Q: A tyrosine juts from a helix at the edge of this site on aspartate kinase from Lachnospiraceae. What should I know before looking at mutations in an 89-residue minibinder designed against it?

The target sequence is MTGVAADKNTARISVIGVEDKPGIAFRIFDTLAGNNINVDIILQSVGREGTKDISFTVASDDLENAIRILEENKKRLTIQDITWNEKVAKLSIVGAGMMSNPGVAAKMFDSLYNSRVNINMISTSEIRITVLVAEDDIEQAMIAVHDGFALAD

The starting binder is DKDEYLEFALDIIAQIISALFGLDYEEVYEEVEKLIEEAEDDDDAPYVSFEIAVKVDRDGKEREFKVDVTIDEDKKRFTIEIKDLFPDD

In silico complex, binder last:
Amino acid sequence: MTGVAADKNTARISVIGVEDKPGIAFRIFDTLAGNNINVDIILQSVGREGTKDISFTVASDDLENAIRILEENKKRLTIQDITWNEKVAKLSIVGAGMMSNPGVAAKMFDSLYNSRVNINMISTSEIRITVLVAEDDIEQAMIAVHDGFALAD
Amino acid sequence: DKDEYLEFALDIIAQIISALFGLDYEEVYEEVEKLIEEAEDDDDAPYVSFEIAVKVDRDGKEREFKVDVTIDEDKKRFTIEIKDLFPDD
Repeated sequence: MTGVAADKNTARISVIGVEDKPGIAFRIFDTLAGNNINVDIILQSVGREGTKDISFTVASDDLENAIRILEENKKRLTIQDITWNEKVAKLSIVGAGMMSNPGVAAKMFDSLYNSRVNINMISTSEIRITVLVAEDDIEQAMIAVHDGFALAD
Repeated sequence: DKDEYLEFALDIIAQIISALFGLDYEEVYEEVEKLIEEAEDDDDAPYVSFEIAVKVDRDGKEREFKVDVTIDEDKKRFTIEIKDLFPDD
């Protein structure tokens, strides 16, 4: 594990009640990409019968445009409602990959849990583990993770 | 390839959930494995998405947490959301 990083320039968007059919998530993200909006941290969750909810993050500077584009395409993309939260931040552990260090994720979560930091979302990849926390909690979260891994700065 | 990543993701997801909630790893592993197999039938490539309910008994009180998981087979990453881990109030 190489270090801990924070990114406060992020916002979470959720599209609610999307029709649960093949390819709908791809169509949503393709529409955003076609308008030069990059998304990260993608989560699909169970909605009401026959629907699902899709959450993702965008850069804060892209939030207004992402919402506008989603509203303009609401019916075509079968979106019933759009919600967002711009008071979030990403906290990442970067370095050793999850595939070679499975205990790293558990330790990160244990450190955050013991410090009573609420975790919005957790995203993992080969080279990083990222959690989404409330923006006001980011400094506490960084300290908790740094101390939990006994990092020497 | 894809099967390798899903097997890896299954293992790590089970470790995270069992560690967070103090559950038996093998029992969590089997439940997540079943949910992944069911989710693969939905043909939502590159995403495999599912929800697992976790019941925890703490100080004689049972609490239920909903854990949503999305695995992205193309980017080889997964996302977990745990709703109400520390409920307000």

A: Every structure and outcome here is computed, and none is measured. That tyrosine is the target's Tyr113. The binder's first helix lies against the target's Met98, Met99, Pro102 and Phe109, while its third strand pairs with the target's backbone at Ile122 and Thr124. Each variant mutates the parent sequence, the best binder so far, and is compared with it.

Q: What does I12Y+T79M do?

A: Predicted affinity decreases, and no reliable pose emerges. In the parent, helical Ile12 rests on the target's Met98 and Pro102, while Thr79, on the third strand, hydrogen-bonds to the target's Ile42 backbone. Larger side chains may crowd these spots, but neither mutation is isolated.

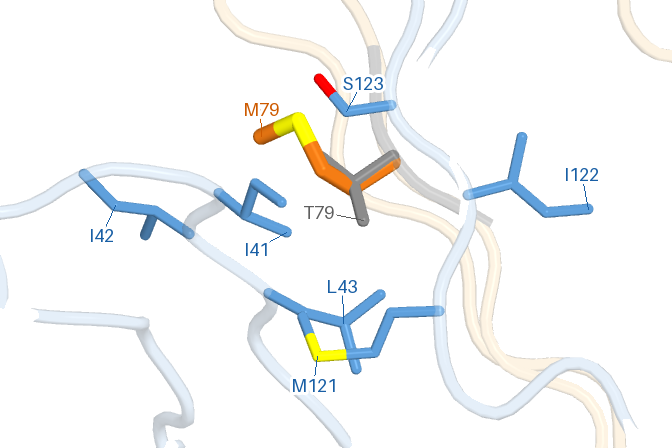
T79M beside target Ile42, Leu43 and Met121, with the old side chain gray, the new one orange and target residues blue. The close-ups each come from a single predicted structure, whose polar contacts are dashed; only those that persist from model to model count as bonds in the text.

Q: And F8T+R77L?

A: Predicted affinity holds steady. Thr8 keeps the target's Met99 but loses Met98. Leu77 still touches the target's Ser125 but cannot form arginine's salt bridge with Asp40, which suggests that bridge is dispensable.

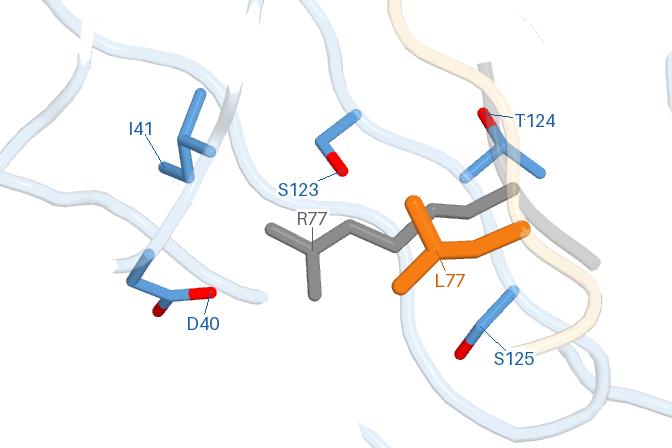
R77L with target Asp40 and Ser125.

Q: How about D43L+K76Y?

A: There is no real change in predicted affinity. Before and after, loop position 43 only grazes the target's Pro22, and position 76 its Thr124 to Glu126, so the new hydrophobic surface finds little to cover.

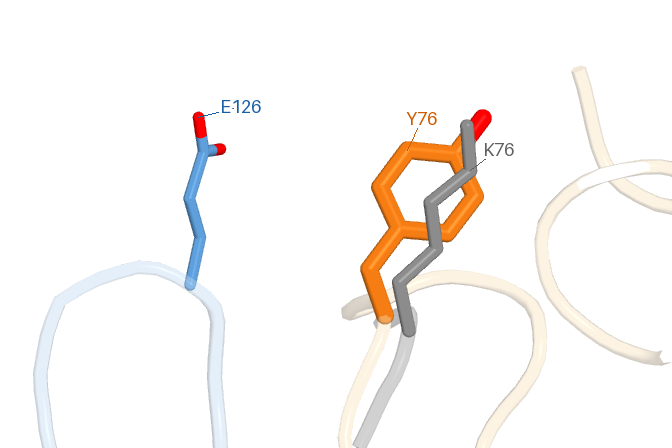
K76Y with target Glu126.

Q: What happens with R77I+E81Q?

A: Predicted affinity stays level. The third strand gives up its salt bridges to the target's Asp40 and Arg12 but keeps its packing. A new bridge from binder Asp89 to target Arg116 may compensate.

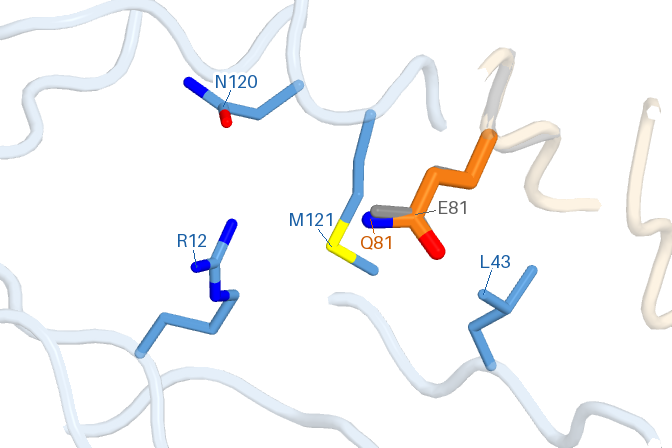
E81Q with target Arg12, Leu43 and Met121.

Q: What about R58Y+K76Y+E81I+L85S?

A: Predicted affinity decreases sharply, with no dependable pose. The parent's Arg58 and Leu85 both contact the target's Tyr113, and Glu81 pairs with its Arg12. Disturbing these together may be too much.

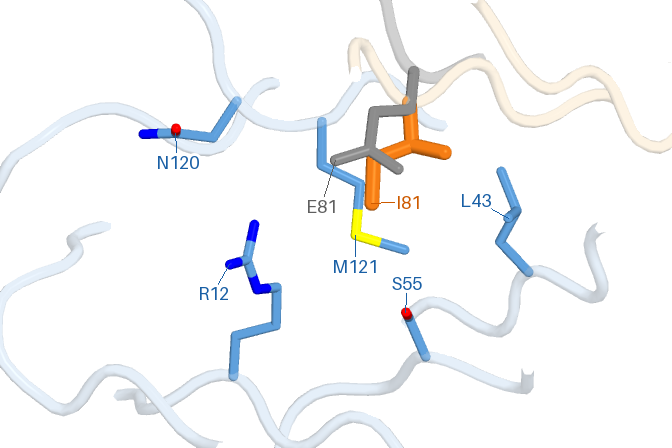
E81I with target Arg12, Leu43 and Met121.

Q: How does I12V+R58M+T79I+F86M fare?

A: It decreases predicted affinity and leaves the pose uncertain. Methionine cannot reproduce Arg58's hydrogen bond to the target's Tyr113, and Phe86 lay on that same ring. Positions 12 and 79 also carried contacts, so the cause is unresolved.

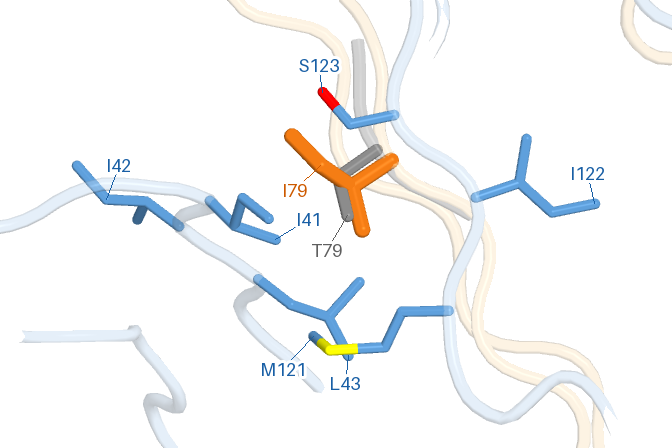
T79I with target Ile42, Leu43 and Ser123.

Q: And D44P+I80L?

A: Predicted affinity is essentially unchanged. Pro44 trades polar contacts with the target's Gln44 and Lys52 for packing on Pro22. Leu80 loses side-chain contact with the target's Ile122 but preserves the backbone pairing.

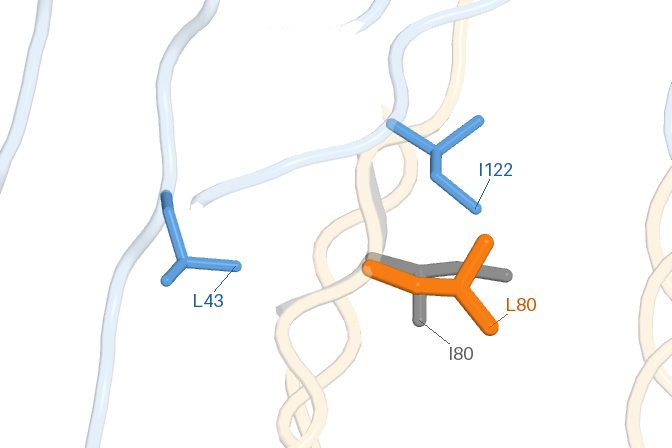
I80L with target Leu43 and Ile122.

Q: What comes of D44E+F86Y?

A: The variant matches the parent in predicted affinity. Glu44 retains the bridge to the target's Lys52 but approaches its like-charged Asp20. Tyr86 loses phenylalanine's hold on the target's Tyr113 and Arg116 to Asn118. The contacts don't explain why this costs so little.

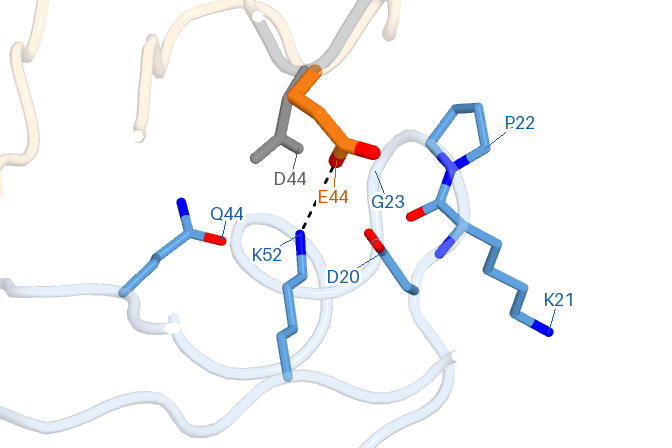
D44E with target Asp20, Gln44 and Lys52.

Q: What about I12W+L85N?

A: Predicted affinity barely moves. Trp12 spreads farther than isoleucine, reaching the target's Met99, Ala105 and Thr124, so a large ring can fit here. Asn85 exchanges packing on the target's Tyr113 for hydrogen bonds to Asn118 and the Ile119 backbone. More contact need not mean a better design.

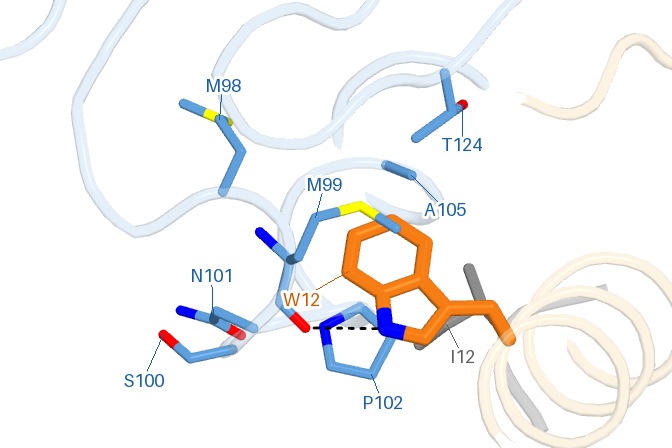
I12W with target Met98, Met99, Pro102 and Thr124.

Q: And S49E+I82L?

A: Predicted affinity increases, and this becomes the parent sequence. On the first strand, Ser49 only brushed the target's Gln44, whereas Glu49 forms a salt bridge with Lys52. Leu82 turns glancing contacts into packing on the target's Ile119 and Ile122, plus a backbone hydrogen bond to Asn120. Leucine's shape plausibly lets the strand pairing extend, though either mutation could be responsible.

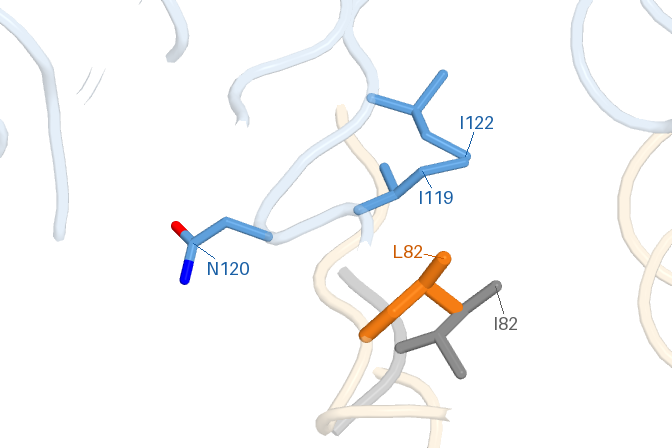
I82L with target Ile119, Asn120 and Ile122.

Q: What does Q15T+E27D do?

A: Predicted affinity decreases. Helical position 15 still only skims the target near Pro102, and position 27 makes no lasting contact. Elsewhere, binder Ile16 loses the target's Ile122 and binder Glu51 loses Val46, so the cost may be indirect.

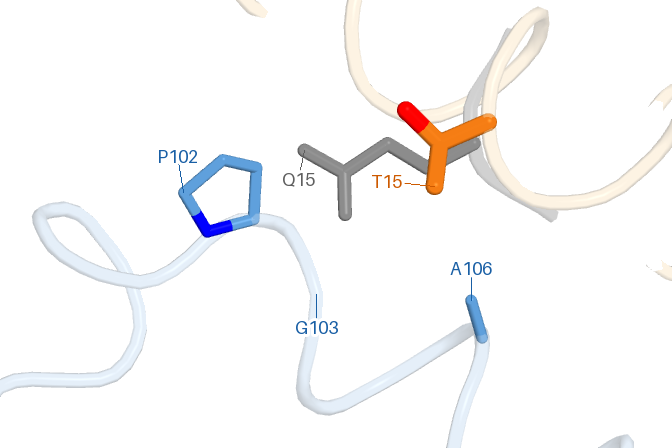
Q15T with target Pro102, Gly103 and Ala106.

Q: How about R77H+T79V?

A: This pair increases predicted affinity and is carried forward. His77 drops the bridge to the target's Asp40 but stays on Ser125. Val79 replaces threonine's hydroxyl with a methyl, giving up the backbone hydrogen bond while packing on the target's Ile41, Ile42, Leu43 and Ser123. A nonpolar group of similar size probably suits this greasy patch.

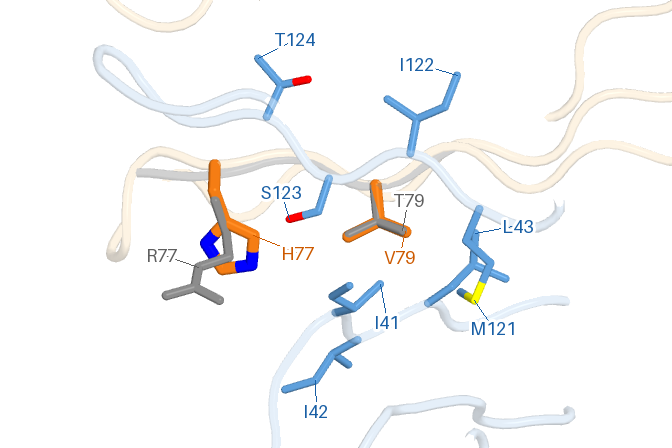
T79V and R77H with target Ile42, Leu43, Ser123 and Thr124.

Q: And A19V+V69I?

A: A decrease in predicted affinity follows. Val19 extends alanine's contact from the target's Ala106 to Asp110, while Ile69, on the second strand, hardly reaches its Gln44. Binder Phe8, Ile16 and Asp84 each lose a contact, perhaps through a shift in fit.

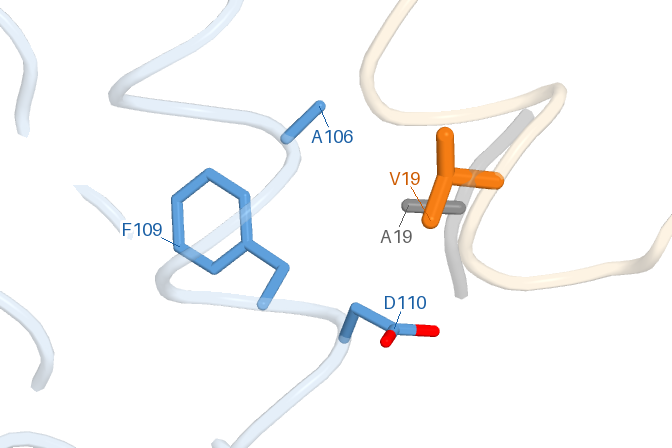
A19V with target Ala106, Phe109 and Asp110.

Q: What about A19H+V79K+I80V+L85M?

A: Predicted affinity decreases steeply, and no pose is trustworthy. Lys79 would put a charge where valine meets the target's Ile41, Ile42 and Leu43, and His19 adds bulk facing its Ala106. Both are plausible causes, but positions 80 and 85, whose backbones bond to the target, change too.

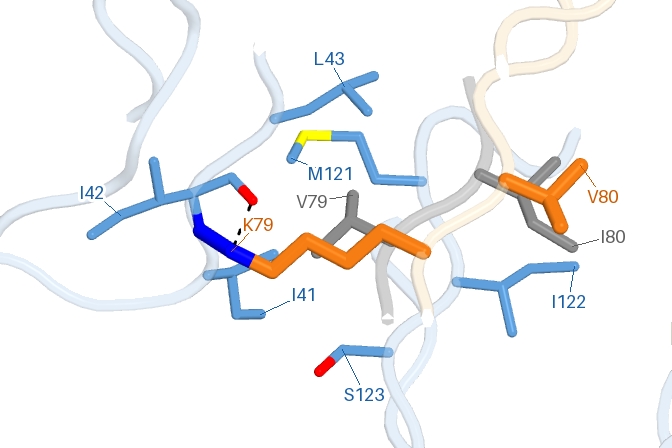
V79K and I80V with target Ile42, Leu43 and Ile122.

Q: What happens with F8R+Q15T+A19V+T70N?

A: Predicted affinity increases greatly, giving a new parent sequence. Arg8 keeps the target's Met99 and turns packing on Glu126 into a salt bridge. Thr15 swaps a backbone hydrogen bond for packing on the target's Pro102 and Ala106, and Val19 now covers Ala106, Phe109 and Asp110. Asn70 keeps the hydrogen bond to the target's Gln44 backbone and adds packing on Leu43 and Gln44.

Binder Tyr5, Asp11 and Ile12 also gain contacts, suggesting a better-seated helix. Q15T and A19V each appeared in a variant that fared worse, so their value may depend on their partners.

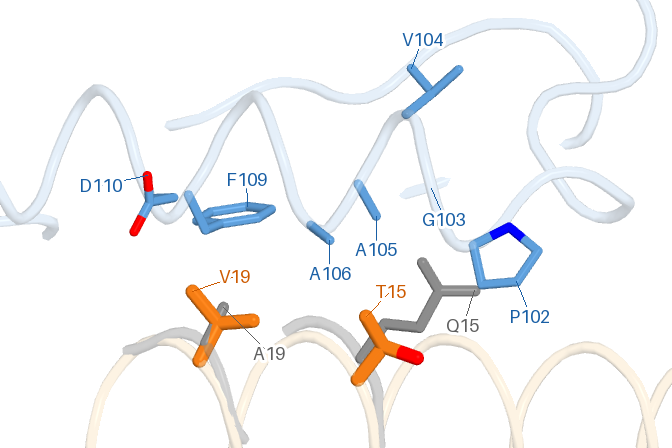
Q15T and A19V with target Pro102, Ala106, Phe109 and Asp110.

Q: And R8L+D84N?

A: There is a large decrease in predicted affinity. Leu8 touches the target's Met99 and Ser100 but cannot bridge to Glu126, and Asn84 loosens the loop's contact with the target's Asn118. Either lost charge could matter.

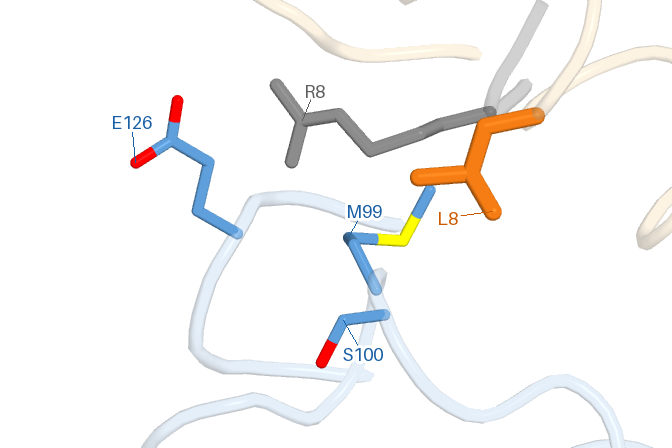
R8L with target Met99, Ser100 and Glu126.

Q: How does A53P+D89N fare?

A: Predicted affinity increases, and both mutations are kept. Asp89 had no stable contact in this parent, whereas Asn89 hydrogen-bonds to the target's Arg116 backbone, possibly securing the binder's tail. Position 53 stays off the target, so any effect of proline is presumably indirect.

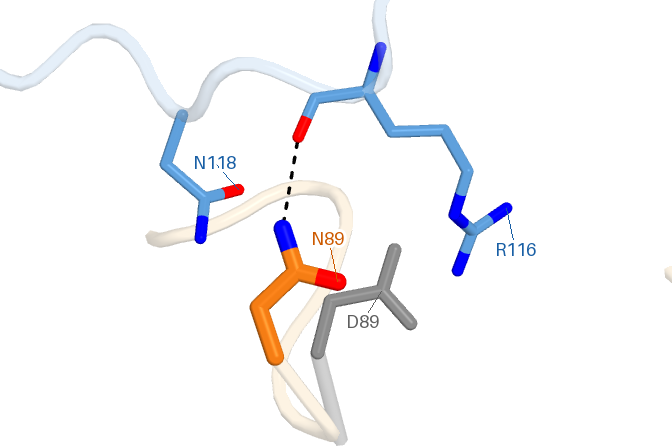
D89N with target Arg116 and Asn118.

Q: What about D11K+I12L+V19P+R58I?

A: Predicted affinity decreases markedly. Lys11 and Leu12 both lose the target's Pro102. Pro19 gives up packing on its Ala106 and Phe109 and, lacking a backbone NH, probably distorts the helix. Ile58 loses arginine's contact with the target's Tyr113.

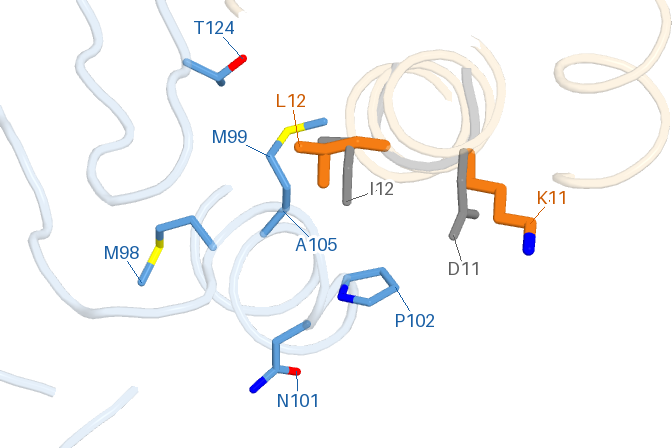
I12L and D11K with target Met99 and Pro102.

Q: Which design comes out best?

A: The one carrying F8R+Q15T+A19V+S49E+A53P+T70N+R77H+T79V+I82L+D89N. Its predicted affinity is far above the start's, and its modelled interface is confident.

Its sequence is DKDEYLERALDIIATIISVLFGLDYEEVYEEVEKLIEEAEDDDDAPYVEFEIPVKVDRDGKEREFKVDVNIDEDKKHFVIELKDLFPDN

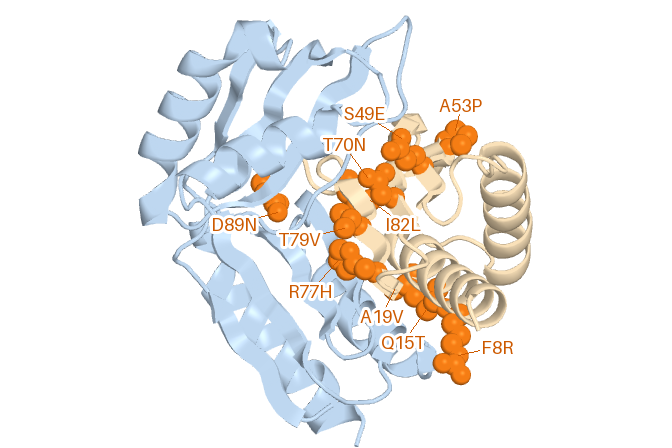
The final complex, with the target pale blue, the binder pale orange and side chains that differ from the start as orange spheres.

Q: So what does this target want from a binder?

A: The predictions favor an intact helix with compact side chains, such as Ile12, Thr15, Ile16, Val19 and Leu20, along the target's Met99, Pro102, Ala106 and Phe109. They also favor a strand pairing through positions 78, 80 and 82 with the target's Thr124, Ile122 and Asn120, with leucine at 82 and a small nonpolar valine at 79.

Around that core, binder Asn70 and Asn89 bond to the target's backbone, and Arg58, Leu85 and Phe86 surround its Tyr113. Arg8 is worth keeping, although its salt bridge is not among the final design's main contacts, where Lys76 pairs with the target's Glu126. Positions 43, 44 and 77 appear tolerant.

The predictions argue against proline in the helix, a longer or charged side chain at 79, and replacing Arg58. Since these mutations always come with others, each warning is an inference.